Side-chain replacements in a nanobody against SecB

The target is SecB, a protein-export chaperone from Parabacteroides. The binder is a 113-residue nanobody, numbered sequentially along its chain rather than by an antibody scheme. All structures and binding effects described here are inferred by computation, not observed.

Target sequence: MGEVKKAKFSFEKYIIEDATIHVSNKKMDKTINFNFELKGLIDKDQKIFELTLETSIKDKAESFLIEISAVATFKYVEDENGDIPMPFLLHNAPAILFPYIRAYIANLSALSGIQTILLPTINMSGLAKELERNIKYKEKKPE

Starting binder: QVQLQESGGGLVQPGGSLRLSCAASGTIDELGLMGWYRQAPGKERELVASIFSSGSSDYAESVEGRFTISRDNVKNTLYLQMNSLKPEDTAMYYCRDYWDGSWGQGTQVTVSS

The target site combines helical residues (Met86, Leu90, Ala128, Lys129, Glu132, Arg133), a strand (Ile135 to Tyr137) and loop residues (Lys44, Asp83). The binder's CDR1 and CDR3 loops face the helices, while CDR2 lies along the strand. Each variant carries replacements in the binder and is compared with the template, the best design up to that point.

(1) Consider Leu33→Ala, Phe52→Ile and Trp99→Leu. Predicted affinity falls sharply, and the template stays. In the template, Leu33 rests on target Met86, Phe52 covers target Ile42, Met86, Glu132, Ile135 and Tyr137, and Trp99 lies against the helices. The variant has no reliable pose. Shrinking all three together may remove too much hydrophobic contact at once.

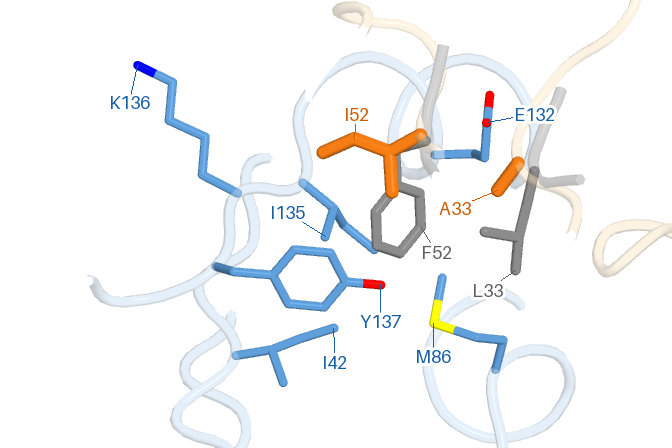
Phe52→Ile and Leu33→Ala near target Met86, Glu132 and Tyr137, with old side chains gray, new ones orange and target residues blue. In every panel, a dashed line is a polar contact in that particular model; the text goes by what most predictions agree on, which may be fewer bonds.

(2) The effect of Gly32→Tyr, Ser50→Arg and Tyr59→Ala is to weaken predicted binding greatly, so they are discarded. Gly32 grazes target Glu132, Ser50 hydrogen-bonds to target Tyr137, and Tyr59 has no persistent contact. No dependable complex emerges, possibly because two large side chains crowd positions that held small ones.

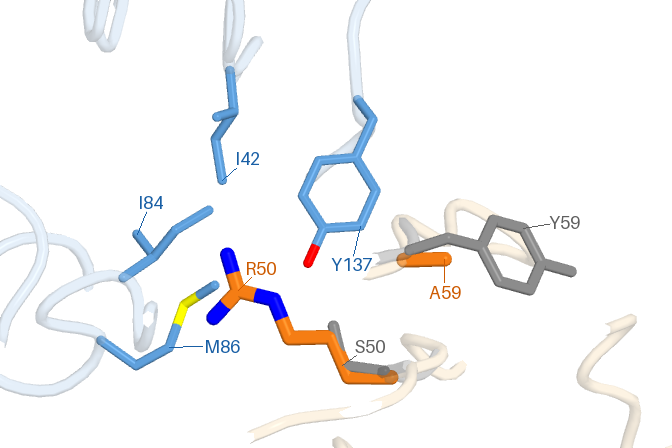
Ser50→Arg and Tyr59→Ala, superimposed on the template's pose, with target Met86 and Tyr137.

(3) With Leu31→Ile, Leu33→Ala and Tyr98→Arg, the binder is predicted to bind far more readily, and this variant becomes the template. In CDR3, Tyr98 only brushed target Asp83, whereas Arg98 forms a salt bridge with it, packs against Met86 and hydrogen-bonds to Tyr137. Ala33 gives up target Met86 but keeps its backbone hydrogen bond to Glu132. Position 31 makes no lasting contact either way. Arginine's positive charge and long reach plausibly suit this acidic and hydrophobic patch, although its contribution is not isolated.

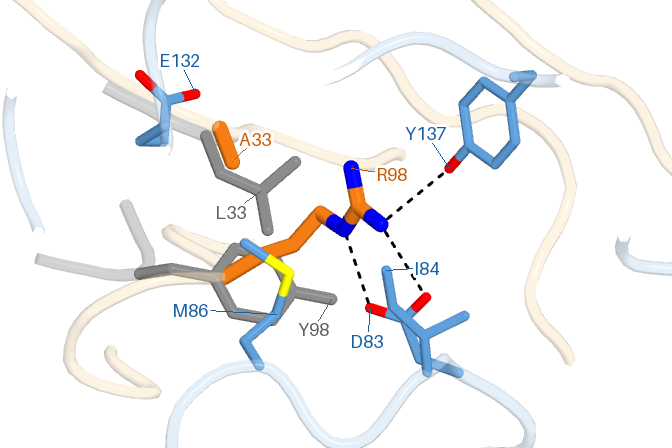
Tyr98→Arg and Leu33→Ala with target Asp83, Met86, Glu132 and Tyr137.

(4) After Glu30→Asp, Phe52→Ile and Ser57→Phe, computed affinity is much lower, and the template stands. Glu30 now has no stable contact to lose, Phe52 packs between target Met86 and the strand, and Ser57 lightly touches target Tyr137. The variant cannot be placed with confidence, so contacts do not identify the cause.

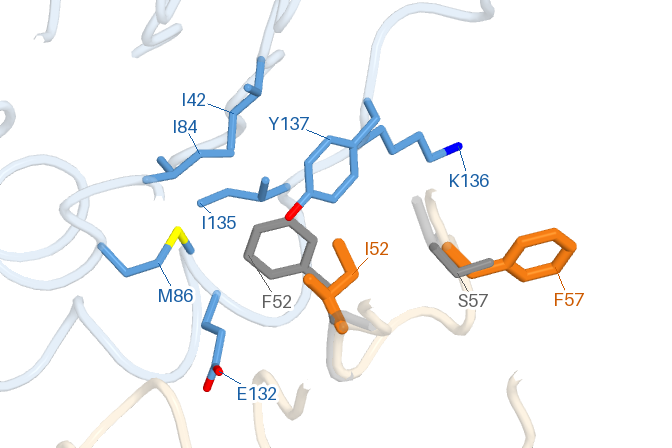
Phe52→Ile and Ser57→Phe with target Ile42, Met86, Ile135 and Tyr137.

(5) Consider Ala33→Leu, Phe52→Leu and Ser56→Tyr. Modelled affinity drops steeply, and none is kept. Leu33 regains target Met86 but loses the backbone hydrogen bond to Glu132. Leu52 reaches only target Glu132 and Ile135, and Tyr56 loses serine's contacts with target Lys136 and Tyr137. Binder Ser50 and Ser54 also lose hydrogen bonds to the strand, suggesting that CDR2 loosens as a whole.

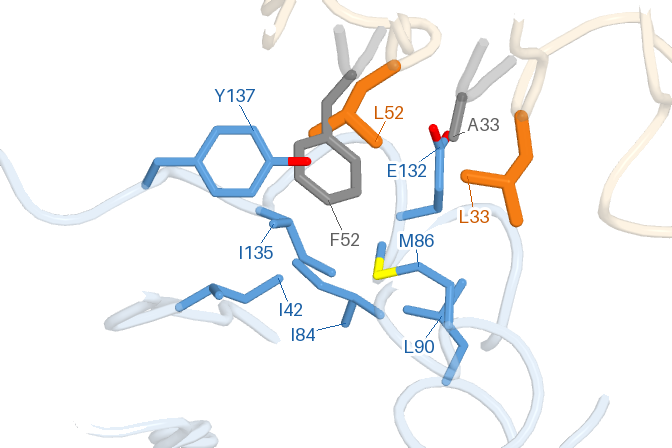
Phe52→Leu and Ala33→Leu with target Met86, Glu132, Ile135 and Tyr137.

(6) What Glu30→Asp and Trp99→Leu do to predicted binding is strengthen it, and both enter the template. Position 30 has no lasting contact with either acid. Trp99 spanned target Leu90, Ala128, Lys129 and Glu132, while Leu99 packs only against Glu132. The contacts do not explain the gain, but the large indole ring is evidently dispensable in this background.

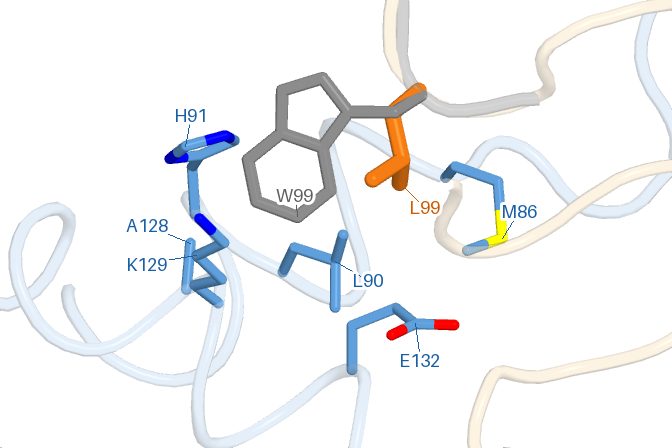
Trp99→Leu with target Leu90, Ala128, Lys129 and Glu132.

(7) Carrying Phe52→Ile, Ser54→Asn and Gly101→Asp, the binder is expected to bind more readily, and it becomes the template. Ile52 leaves target Ile42, Met86 and Glu132 and lies along Ile135, Lys136 and Tyr137. Asn54 loses serine's hydrogen bond to the target Ile135 backbone, and Asp101 grazes target Pro87. In CDR1, Asp29 gains a salt bridge with target Arg133, and the Asp30 backbone bonds to target Lys129. Leu99 now fits broadly against the helices. These gains may outweigh the hydrogen bonds lost in CDR2. Phe52→Ile also appears in variants 1 and 4, so its accompanying replacements seem to matter.

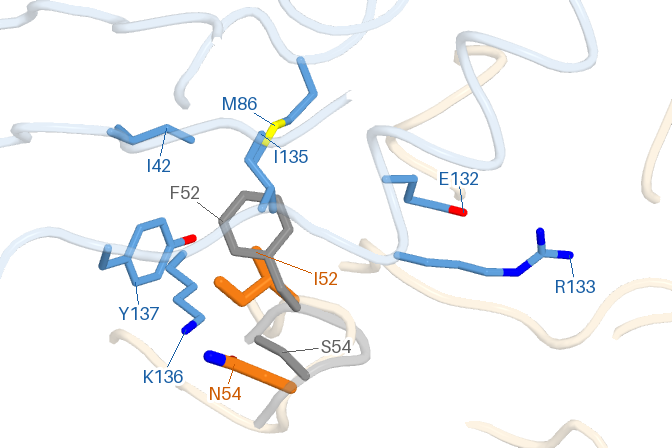
Phe52→Ile and Ser54→Asn with target Arg133, Ile135, Lys136 and Tyr137.

(8) After Ala33→Ser, Ser56→Ala and Leu99→Tyr, predicted affinity is far lower, and the template is retained. Ser33 keeps the backbone bond to target Glu132 but not the packing, and Ala56 still touches target Tyr137. Tyr99 holds target Leu90, His91 and Ala128 but releases Lys129 and Glu132. Binder Asp29 also loses its salt bridge and Asp30 its hydrogen bond, so a poorer hold on the charged helix is a plausible cause.

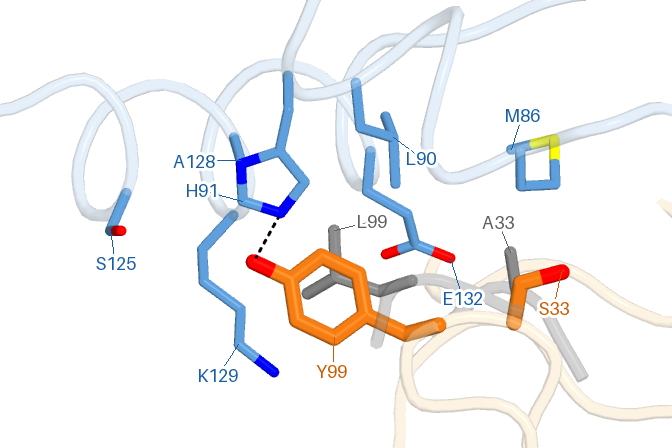
Leu99→Tyr and Ala33→Ser with target Leu90, His91, Lys129 and Glu132.

(9) Consider Gly32→Ser, Ser53→Leu and Asp101→Asn. Expected affinity is greatly reduced, leaving the template unchanged. Ser32 adds a hydrogen bond to target Glu132, Leu53 extends the packing on target Arg133 to Lys129 and Glu132, and Asn101 makes no persistent contact. However, binder Asp29 loses both target Lys129 and Arg133. The added side chains may displace CDR1 from these favorable charges.

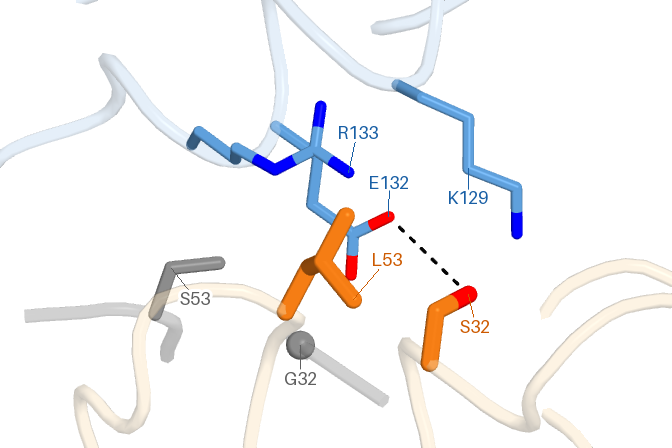
Ser53→Leu and Gly32→Ser with target Lys129, Glu132 and Arg133.

(10) Together, Ser53→Ala and Asn54→Lys weaken modelled binding severely and are set aside. Ser53 hydrogen-bonds to the backbone of target Glu132, and Asn54 skims target Ile135 and Lys136. No credible pose results. Alanine lacks the hydroxyl, and lysine may be repelled by target Arg133 and Lys136; either could contribute.

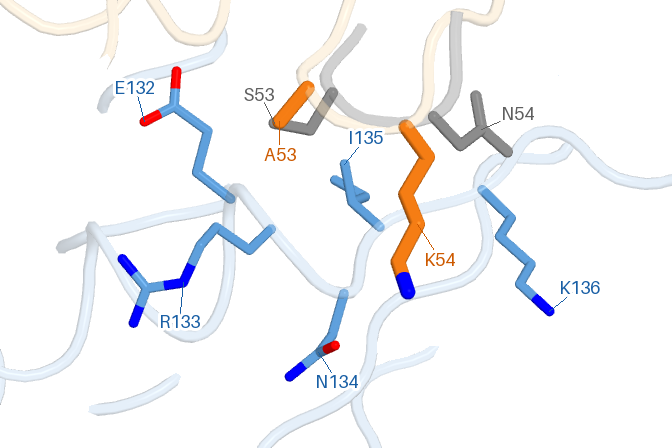
Ser53→Ala and Asn54→Lys with target Glu132, Arg133 and Lys136.

(11) With Gly32→Lys, Arg98→Val and Leu99→Gln, the binder is predicted to bind far less readily, and the template stays. The pose is unresolved. Valine cannot reproduce the salt bridge from Arg98 to target Asp83, glutamine brings a polar group toward target Leu90 and Ala128, and lysine adds bulk and charge near target Lys129.

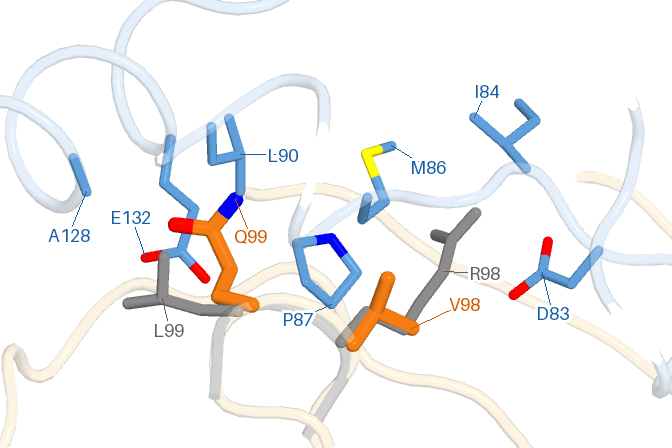
Leu99→Gln and Arg98→Val, superimposed on the template's pose, with target Asp83, Met86 and Leu90.

(12) After Asp29→Glu, Gly32→Tyr and Arg98→Tyr, computed affinity is much lower, and none carries forward. Again there is no trustworthy complex. Glu29 preserves the charge that pairs with target Arg133, so likelier causes are the loss of the positive charge facing target Asp83 and the ring introduced beside target Lys129 and Glu132.

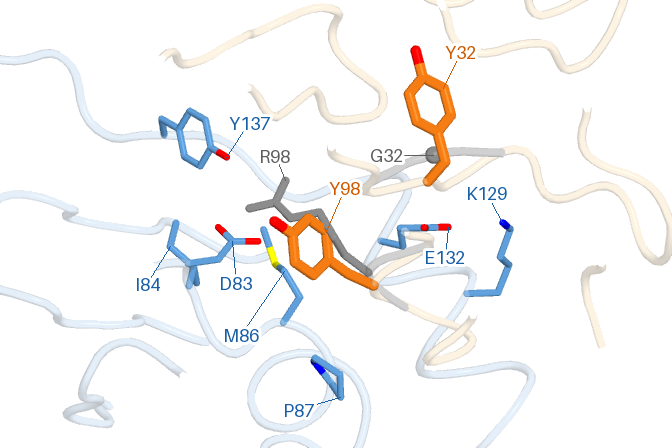
Arg98→Tyr and Gly32→Tyr, superimposed on the template's pose, with target Asp83, Lys129 and Glu132.

(13) Consider Ile52→Met and Leu99→Lys. Predicted affinity falls heavily, so the template holds. No convincing pose is found. Methionine substitutes a flexible chain for the branched one on the target strand. Lysine brings charge to the patch around target Leu90 and Ala128, close to Lys129, which may be the more disruptive change.

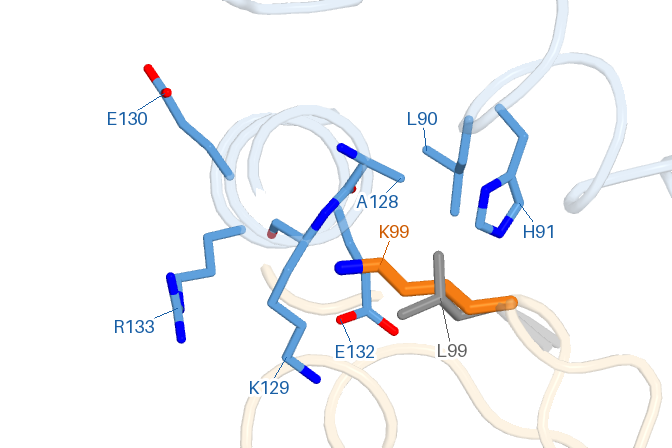
Leu99→Lys, superimposed on the template's pose, with target Leu90, Ala128, Lys129 and Glu132.

(14) The effect of Asn54→Tyr, Ser56→Asp and Arg98→Lys is to weaken expected binding greatly, and they are dropped. Tyr54 and Asp56 gain hydrogen bonds to the backbone of target Arg133 and Tyr137, respectively. Lys98 keeps the contacts with target Asp83 and Met86. However, binder Arg96 loses its own salt bridge to Asp83, and Leu99 its backbone bond to target His91. Preserving the charge at position 98 may therefore not suffice to position CDR3.

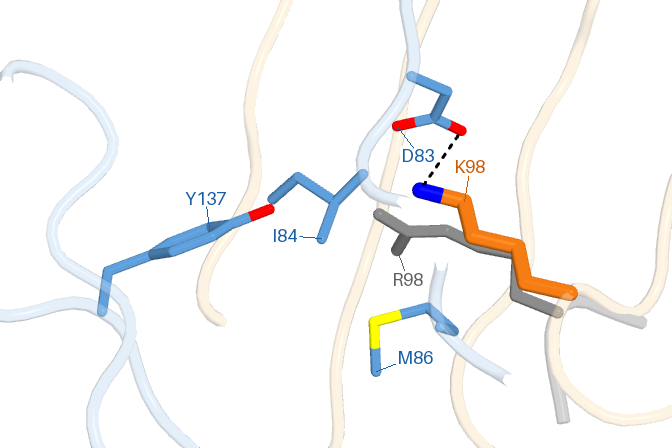
Arg98→Lys with target Asp83, Ile84, Met86 and Tyr137.

(15) Given Arg98→His and Leu99→Ser, the binder is modelled to bind far less readily, and the template remains. Its placement is uncertain. Histidine is shorter and mostly uncharged, making it a poor partner for target Asp83, while serine offers little to target Leu90 and Ala128. Both CDR3 anchors are probably compromised.

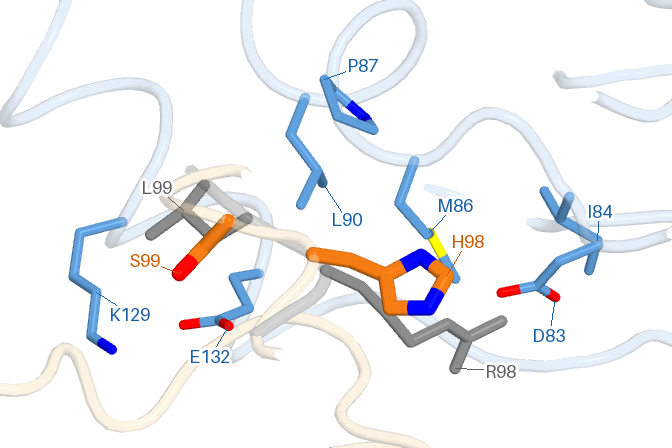
Leu99→Ser and Arg98→His, superimposed on the template's pose, with target Asp83, Met86 and Leu90.

(16) After Asp29→Val, Gly32→Ser and Leu99→Val, predicted affinity is far lower, and the variant is not adopted. The binder takes a different pose. Val29 pairs its backbone with target Ile32 and Phe34, Ser32 bonds to the target Phe36 backbone, and Val99 packs against target Ile122 and Leu127. Losing the salt bridge to target Arg133 while shortening residue 99 may destabilize the original arrangement.

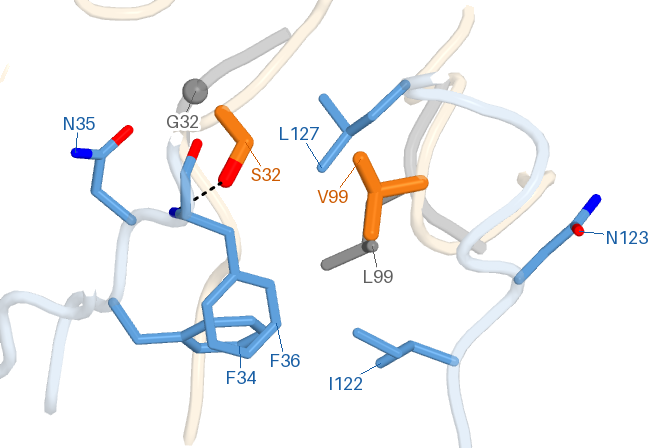
Leu99→Val and Gly32→Ser, with the old binder superimposed on the new pose, near target Phe34, Phe36, Ile122 and Leu127.

The best design overall is variant 7, which accumulates the replacements from variants 3, 6 and 7. Its interface is modelled with confidence, and its predicted binding is far stronger than that of the starting binder.

Final binder: QVQLQESGGGLVQPGGSLRLSCAASGTIDDIGAMGWYRQAPGKERELVASIISNGSSDYAESVEGRFTISRDNVKNTLYLQMNSLKPEDTAMYYCRDRLDDSWGQGTQVTVSS

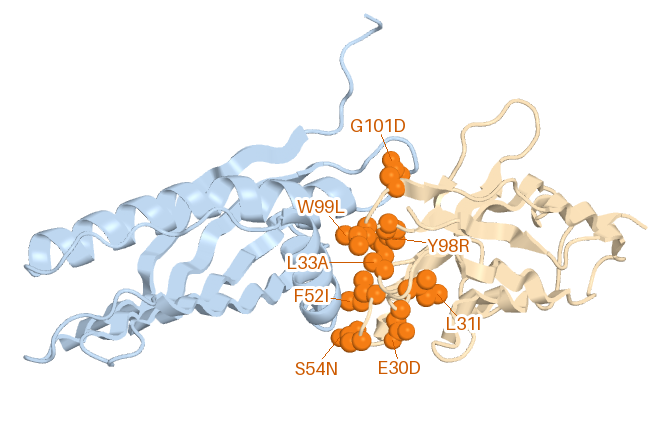
The whole final complex, with the target pale blue, the binder pale orange and side chains that differ from the start shown as orange spheres.

The predictions favor complementary charges around compact hydrophobic contacts, although replacements were always made in groups and individual roles remain inferences. Target Asp83 is best served by binder Arg98, which also packs against Met86, with support from Arg96 and framework Tyr37. Binder Asp29 pairs with target Arg133, and Asp58 with target Lys44. Leucine at binder position 99 suits the patch around target Leu90 and Ala128, and isoleucine at 52 suits the strand from Ile135 to Tyr137. Near target Glu132, the models favor small binder residues: Gly32, Ala33 and Ser53.

The predictions argue against any side chain at position 32, polar or charged residues at 99, giving up arginine at 98, and lysine near the target's basic residues. They also disfavor adding CDR2 contacts at the expense of the salt bridges to target Asp83 and Arg133.